# A nanobody against a YCII-related domain protein

The starting design is a 117-residue nanobody set against a helix and a strand of a YCII-related domain-containing protein from Bacteroidota. All structures and binding changes described here are computational predictions, not observations.

Target sequence: MKKLLLVILLTGFAIASYAQDQREFSYTEGDTTYVMKRYVFMLLNKGETRSQDSTEAAKIQEQHLAHLNKLSEMGKLIVAGPFEEGGDHRGLLIFDVATVEEALKLEAEDPAVKTGRLSMEAFFWWGAKGTVIR

Starting nanobody: QVQLVESGGGLVQPGGSLRLSCAASRSPSLFWSMGWYRQAPGKERESVASHDMSEGDAYADSVKGRFTISRDNAKNTVYLQMNSLKPEDTAVYYCTTYDYVNLRESWGQGTQVTVSS

Here is the predicted structure of the unmutated complex.
């Protein structure tokens, strides 16, 4: 598992050219080349302000989904999905952006975040570019 | 792109019932959210009923207890059961969905509901 990555690190990553701003690298296995890309992974959790009645909560949810569509149309948000009802973790987002700060700024404008119904946690995450969830 | 076609509208007397159907080109299992909106002449479009996978069901105050949203995944169909209809329920009703794949809202063309004696 780490042997192929270690070989790449010893031959390619030993050079300081893989600075912290480098968001992609490639490795080849047989005839297939994989591109690994650094994304921002974000958890959306229950926020502290959830006293909205059902009508207002539904309106906020509609605005939340519209905000996610907007970020997707901008090319910033590439994966989104809810966790099932009943838990404190409400959804996950994957952003194609360079920094955690940029992802947090984009999602801070979400009415669900502004109203306190949702809160955010964000992390750098490496994934294979073009991965298809099956 | 999800295609949606509503049916089941029509003319009904006050106190009557209708069930609207929304035939979808994709399984409702793929929808993050699904809902019904309505628009009366000269009024803004308003949400009537919705089901969201993370937030559950929601209804406008004016229809609570009278309207019920549901789905049949095997038939790719979303429903709105409308009971105890009132003249103020007269509107064009639109089915809407928001899907996981494209993070996109889709709308049907609407079906007319008219409640009058």
């Amino acid at each position: 598992m780490k042997k192929l990555l270690l070989v790449i690190l010893l031959t390619g990553f030993a050079i300081a050219s893989y600075a912290q701003d480098q968001r992609e690298f490639s490795y080849t296995e047989g005839d297939t080349t994989y591109v690994m890309k650094r994304y921002v992974f974000m958890l959306l959790n229950k926020g502290e302000t959830r006293s909205q009645d059902s009508t207002e909560a539904a309106k906020i949810q509609e605005q939340h989904l519209a905000h996610l569509n907007k970020l997707s149309e901008m090319g910033k948000l590439i994966v989104a999905g809810p966790f099932e009802e009943g838990g404190d973790h409400r959804g996950l987002l994957i952003f194609d952006v360079a920094t955690v700060e940029e992802a947090l700024k984009l999602e801070a404008e979400d009415p669900a975040v502004k109203t306190g119904r949702l809160s955010m946690e964000a992390f750098f995450w490496w994934g294979a570019k073009g991965t298809v969830i099956r | 792109q999800v295609q949606l076609v509503e049916s089941g509208g029509g003319l009904v007397q006050p106190g009557g019932s209708l069930r609207l159907s929304c035939a979808a080109s994709r399984s409702p299992s793929l929808f993050w959210s699904m809902g019904w909106y309505r628009q009366a002449p000269g009024k803004e479009r308003e949400s009537v009923a919705s089901h969201d996978m993370s937030e559950g069901d929601a209804y406008a105050d004016s229809v609570k207890g009278r309207f019920t949203i549901s789905r049949d995944n095997a038939k790719n169909t979303v429903y709105l059961q409308m009971n105890s209809l009132k003249p103020e329920d007269t509107a064009v009703y639109y089915c809407t969905t928001y899907d996981y794949v494209n993070l996109r809202e889709s709308w049907g063309q609407g079906t007319q509901v008219t409640v009058s004696s």

Residues are numbered sequentially along each chain, not by an antibody scheme. The binder's Trp32 (CDR1) bridges target Leu65 and Leu68 on the helix and Ala80, Gly81 and Pro82 on the strand. CDR2 meets a polar region, where binder Glu55 forms salt bridges with target Arg50, Arg90 and Arg117. CDR3 lies against both helix and strand, and framework Tyr37 hydrogen-bonds to target Glu62.

Each round mutates the parent sequence, meaning the best design so far, and is compared with it. Mutations always refer to the binder.

## The strand and the edges of the site

Round 1 pairs Tyr59Asn with Tyr100Trp and ranks worse. In the parent, Tyr59 (CDR2) only grazes target Thr55, while Tyr100 (CDR3) rests on target Pro82. The larger indole may fit poorly there, but the variant has no reliable modelled position from which to judge.

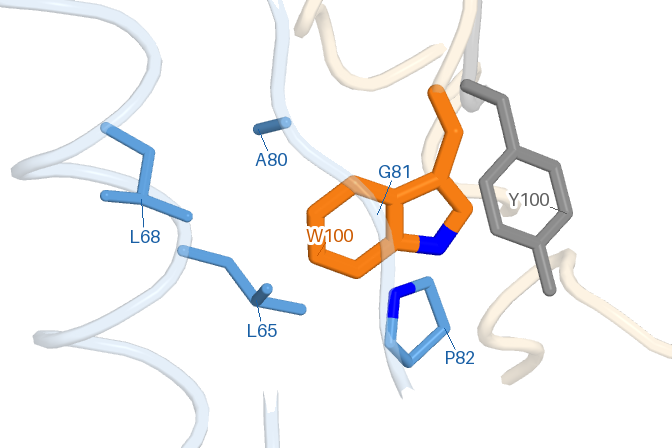
Tyr100Trp near target Ala80, Gly81 and Pro82, with the old side chain gray, the new one orange and target residues blue. Here and below, any dashes link polar atoms that lie close in one sampled model; the description keeps to bonds found in a majority of the models.

Round 2, Ser54Gly with Arg104Lys, is predicted to weaken binding. Ser54 (CDR2) makes a backbone hydrogen bond to target Arg90, and Arg104 (CDR3) a salt bridge with target Glu73. Glycine and lysine could in principle keep both, and the variant's placement is too uncertain to explain the result.

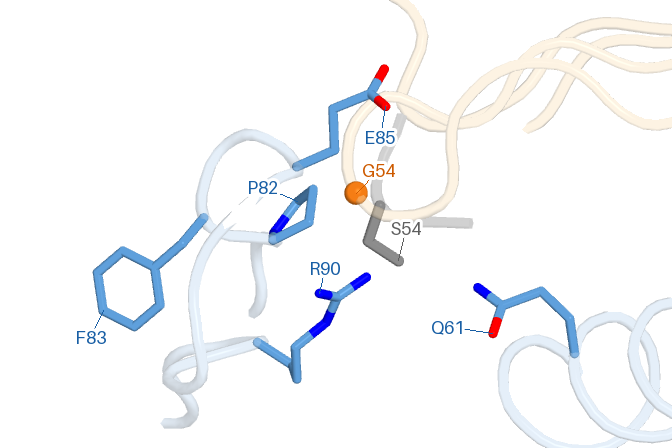
Ser54Gly near target Glu85 and Arg90.

Trp32Tyr and Leu103His make a poorer predicted binder in round 3. The parent's Trp32 spans helix and strand, while Leu103 (CDR3) lies on target Ala80 and makes a backbone hydrogen bond to Asn69. The new contacts are unresolved, but both replacements are more polar and may suit this nonpolar surface less.

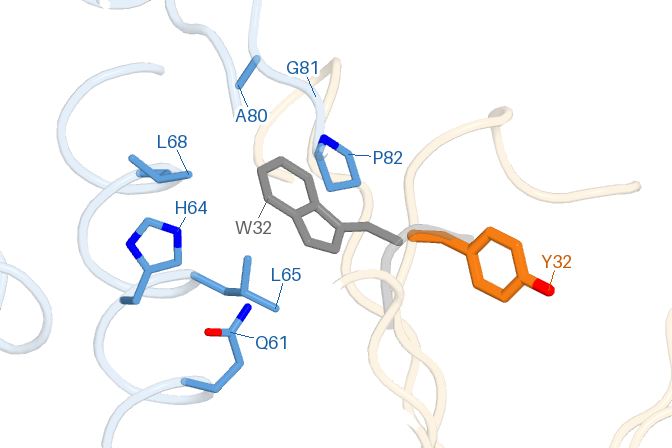
Trp32Tyr, overlaid on the earlier design's pose, with target Leu65, Leu68 and Pro82.

In round 4, Ala58Met and Arg104Leu are predicted to impair binding. Binder Ala58 (CDR2) only brushes target Ser54 and Ala58, and leucine at 104 cannot form a salt bridge with target Glu73. Without a dependable pose, neither mutation can be singled out.

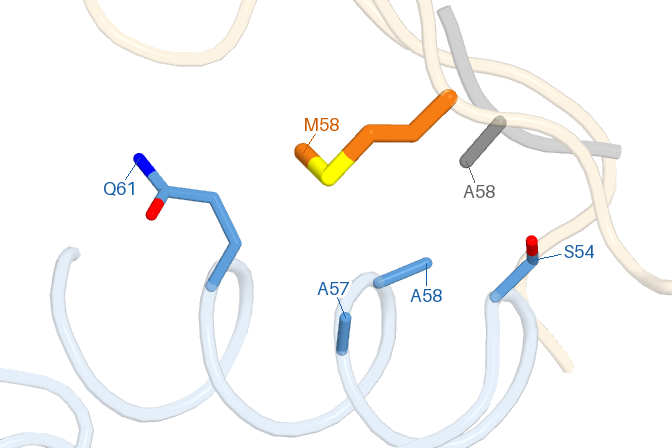
Ala58Met beside target Ser54, Ala57 and Ala58.

Round 5 combines Tyr100Phe with Arg104Asp and ranks worse. Phenylalanine keeps a ring that could rest on target Pro82, but aspartate puts a negative charge where the parent pairs with target Glu73. Repulsion is plausible, though the complex is too uncertain to confirm it.

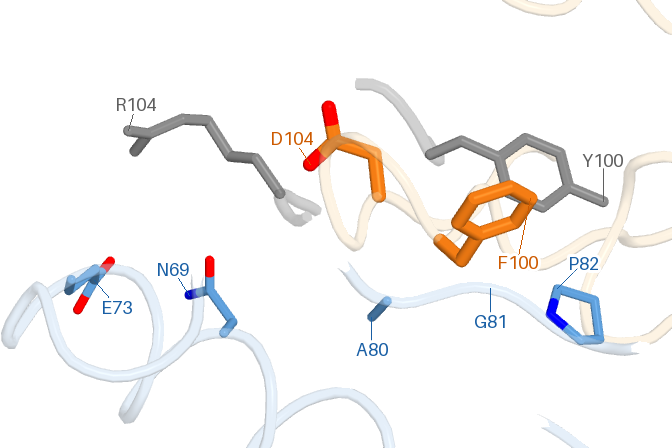
Tyr100Phe and Arg104Asp with target Glu73 and Pro82.

## The helix around Leu65 and Gln61

Round 6, Tyr98Arg plus Arg104Asn, gives a poorer predicted binder. Tyr98 (CDR3) lies against target Leu65 and hydrogen-bonds to its backbone. The mutations trade that ring for a flexible charged chain and remove the charge facing target Glu73. No convincing arrangement emerges.

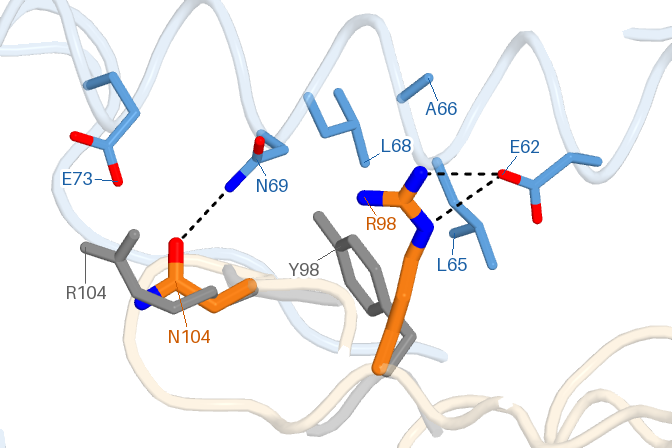
Tyr98Arg and Arg104Asn with target Leu65, Asn69 and Glu73.

Ser33Ile with Glu55Tyr, in round 7, is predicted to weaken binding. Ser33 (CDR1) has only marginal contact with target Leu65, whereas Glu55 engages three target arginines and lies against Gln61. The new contacts are unclear, but losing that acid with no replacement nearby may be costly.

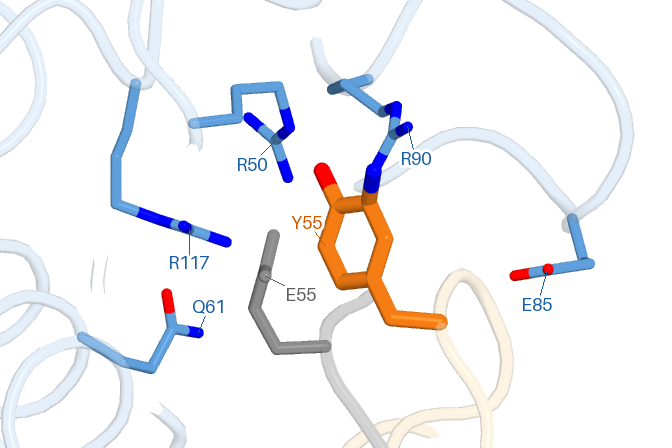
Glu55Tyr among target Arg50, Gln61, Arg90 and Arg117.

Round 8 makes Tyr98Met alone, which ranks worse. Methionine is hydrophobic but has neither the flat ring nor the hydroxyl that tyrosine offers target Leu65, and the model cannot place the variant securely.

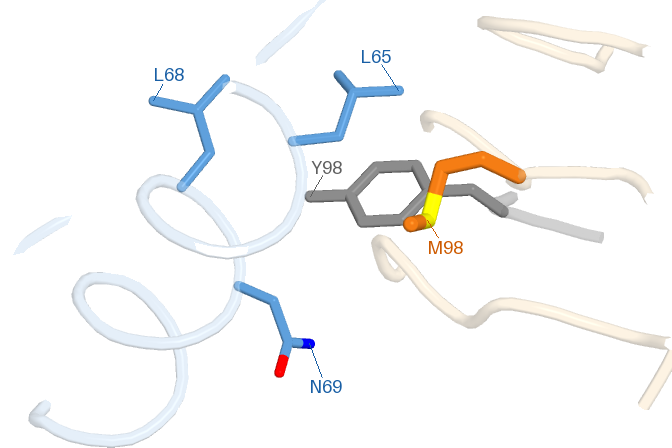
Tyr98Met near target Leu65, Leu68 and Asn69.

Tyr98Val, in round 9, is predicted to impair binding. The docking is again uncertain, and valine may be too short to cover target Leu65. Together with methionine, it suggests that hydrophobicity alone is not enough here.

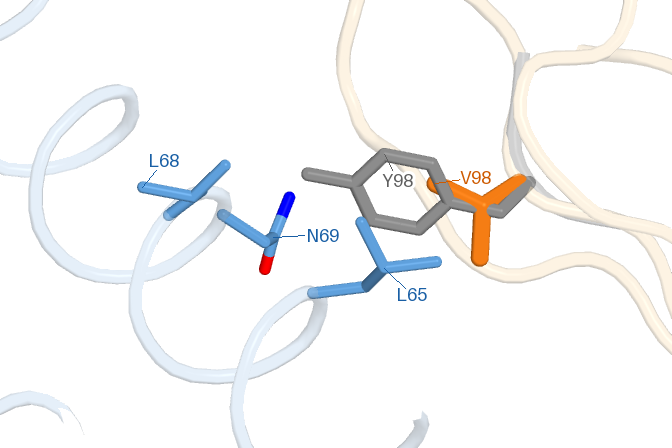
Tyr98Val near target Leu65, Leu68 and Asn69.

In round 10, Asp52Ile and Ser54Gly rank worse. Asp52 (CDR2) sits against target Gln61 and hydrogen-bonds to it, which an isoleucine side chain cannot do. Glycine may also loosen the loop near target Arg90, though no trustworthy pose supports either explanation.

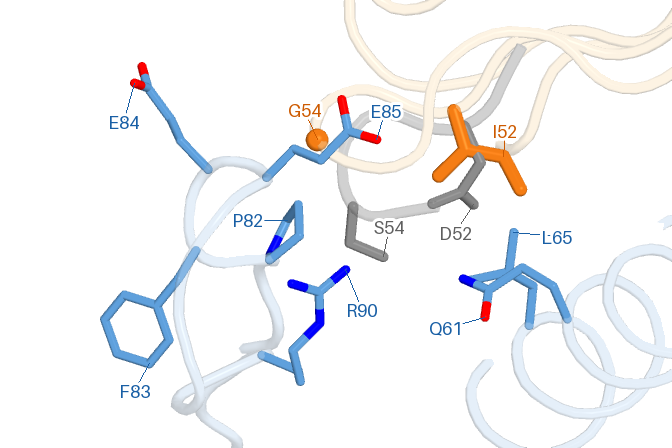
Asp52Ile and Ser54Gly, overlaid on the earlier design's pose, with target Gln61 and Arg90.

Round 11 joins Trp32Tyr to Asp52Ser and is predicted to weaken binding. Both side chains shrink, perhaps covering less around target Leu65 and falling short of target Gln61. The variant's contacts remain undetermined.

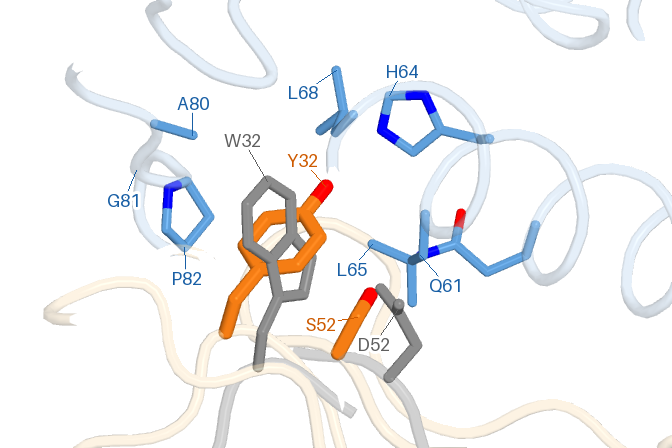
Trp32Tyr and Asp52Ser with target Gln61, Leu65 and Pro82.

## CDR3 along the helix

Round 12, Arg104Lys with Glu105Phe, is predicted to strengthen binding. Glu105 (CDR3) sits close to the like charge of target Glu62, whereas Phe105 packs against target Glu62, Leu65 and Ala66. Lys104 gives up the Glu73 salt bridge and only skims target Asn69. Replacing repulsion with packing is the likely benefit, although the mutations are not tested separately.

Elsewhere, binder Trp32 leaves target Leu65, Leu68 and Ala80, while binder Met53, Ala58 and Tyr59 gain contacts with target Glu84, Ser54 and Thr55, respectively. The variant becomes the parent sequence.

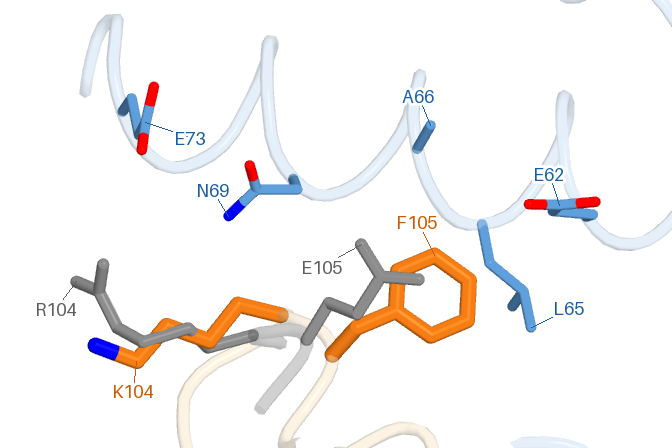
Arg104Lys and Glu105Phe with target Glu62, Leu65, Ala66, Asn69 and Glu73.

Tyr98Trp, in round 13, ranks far better. Tyrosine's hydrogen bond to the target Leu65 backbone goes, but tryptophan spreads across target Leu65, Leu68 and Asn69. A broad aromatic face probably suits this stretch of helix, which would also fit the results with methionine, valine and arginine in the earlier parent.

The gain comes despite CDR2 losing the Met53 contact, the Ser54 backbone bond to target Arg90 and the Glu55 salt bridge with target Arg50. Trp98 is carried forward.

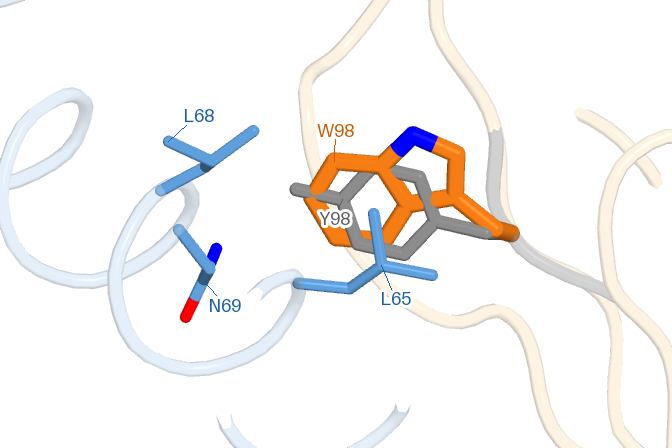
Tyr98Trp against target Leu65, Leu68 and Asn69.

## Gln61, the arginine cluster and Ala66

Round 14 brings Ser50Gly and Asp52Glu, giving a poorer predicted binder. Position 50 (CDR2) loses its faint touch on target Ala58. Glu52 still lies against target Gln61 but makes no hydrogen bond, perhaps because it is too long.

Binder Tyr37 loses its bond to target Glu62, and binder Trp32 and Glu55 lose packing. New contacts, including a salt bridge from binder Arg45 to target Glu62, apparently do not compensate.

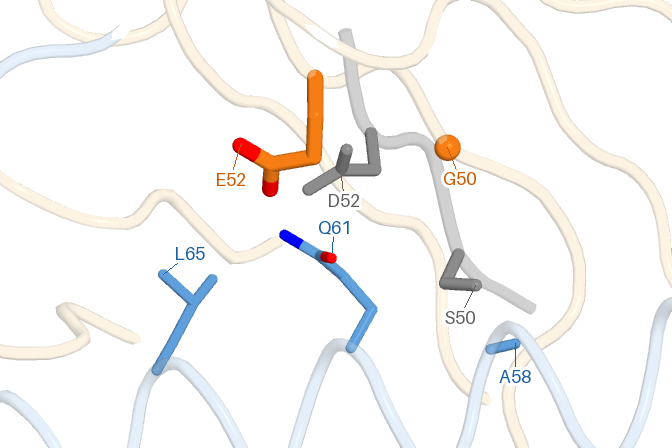
Ser50Gly and Asp52Glu with target Ala58, Gln61 and Leu65.

In round 15, Asp52Gly with Phe105Thr ranks far worse. Gly52 has no lasting contact in place of the bond to target Gln61. Thr105 scarcely reaches target Leu65, where phenylalanine covers both Leu65 and Ala66. Binder Tyr37 again loses its bond to target Glu62, while binder Arg45 and Met53 gain contacts. Stripping two points of contact with the helix probably explains the large drop.

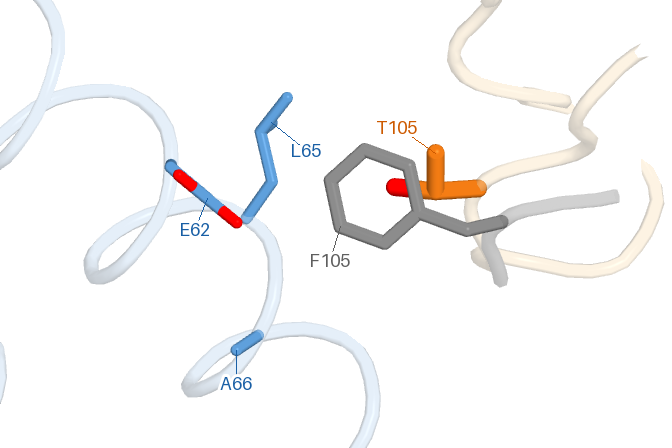
Phe105Thr near target Glu62, Leu65 and Ala66.

Round 16, Ser54Glu with Glu55Leu, is predicted to improve binding. Where Ser54 hydrogen-bonds to target Arg90, Glu54 packs against it and forms salt bridges with both Arg50 and Arg90. Leu55 gives up the salt bridge with target Arg117, keeps contact with Gln61 and adds Ala57.

In effect the acid moves one position along the loop. Unlike in round 7, the arginines still have a partner, which may free position 55 for nonpolar packing. The pair enters the parent sequence together.

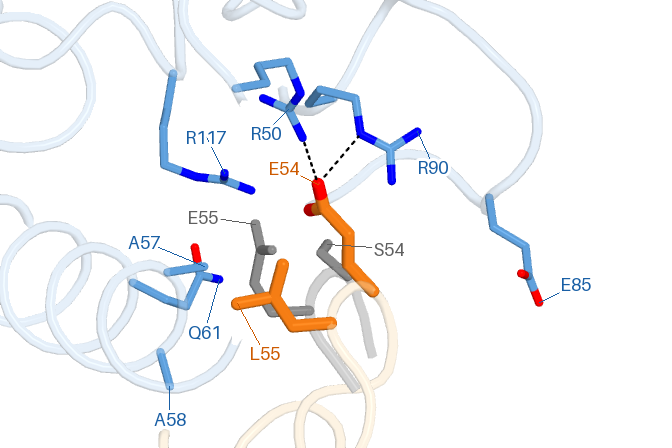
Ser54Glu and Glu55Leu with target Arg50, Ala57, Gln61 and Arg90.

Phe105Tyr, in round 17, is predicted to weaken binding. The ring stays on target Leu65 but loses Ala66. The added hydroxyl presumably fits this nonpolar spot less well, so the parent keeps phenylalanine.

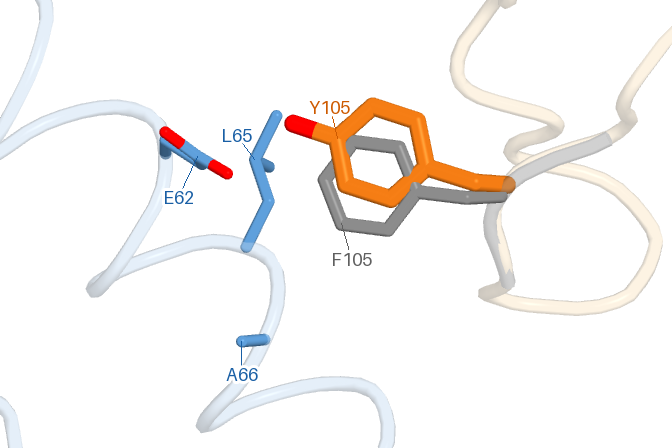
Phe105Tyr near target Glu62, Leu65 and Ala66.

## What the target favors

The best design comes from round 16 and carries Ser54Glu, Glu55Leu, Tyr98Trp, Arg104Lys and Glu105Phe. It ranks far better than the start, and its predicted interface is moderately confident.

Final nanobody: QVQLVESGGGLVQPGGSLRLSCAASRSPSLFWSMGWYRQAPGKERESVASHDMELGDAYADSVKGRFTISRDNAKNTVYLQMNSLKPEDTAVYYCTTWDYVNLKFSWGQGTQVTVSS

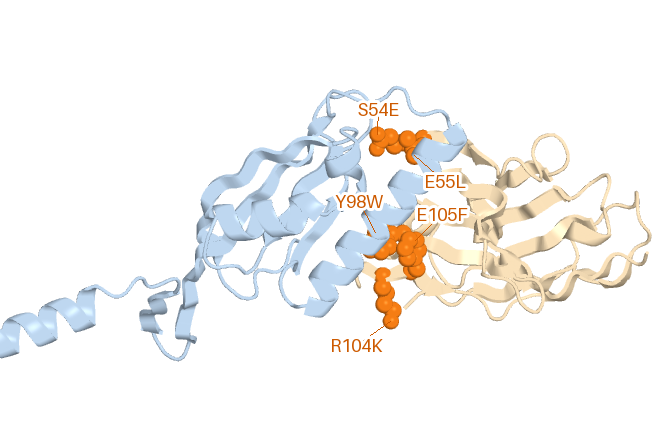
The final complex, with the target pale blue, the binder pale orange and side chains that differ from the start as orange spheres.

The predictions favor aromatic cover on the target helix, with binder Trp98 over Leu65, Leu68 and Asn69, and binder Phe105 over Leu65 and Ala66. Binder Trp32, Tyr100 and Leu103 cover the strand from Ala80 to Pro82, with Leu103 also reaching target Ser72 and Leu77.

On the polar side, they favor an acid at binder position 54 facing target Arg50 and Arg90, paired with leucine at 55 against target Ala57 and Gln61. Binder Asp52 and Tyr37 keep their hydrogen bonds to target Gln61 and Glu62. The salt bridge to target Glu73 appears dispensable once Phe105 is present.

The predictions argue against small or flexible side chains at 98, an acid or a hydroxyl at 105, and leaving the target arginines without an acidic partner. Every variant replacing Asp52 or Trp32 also ranks worse, though each carries a second mutation, so the case for keeping those two is less direct.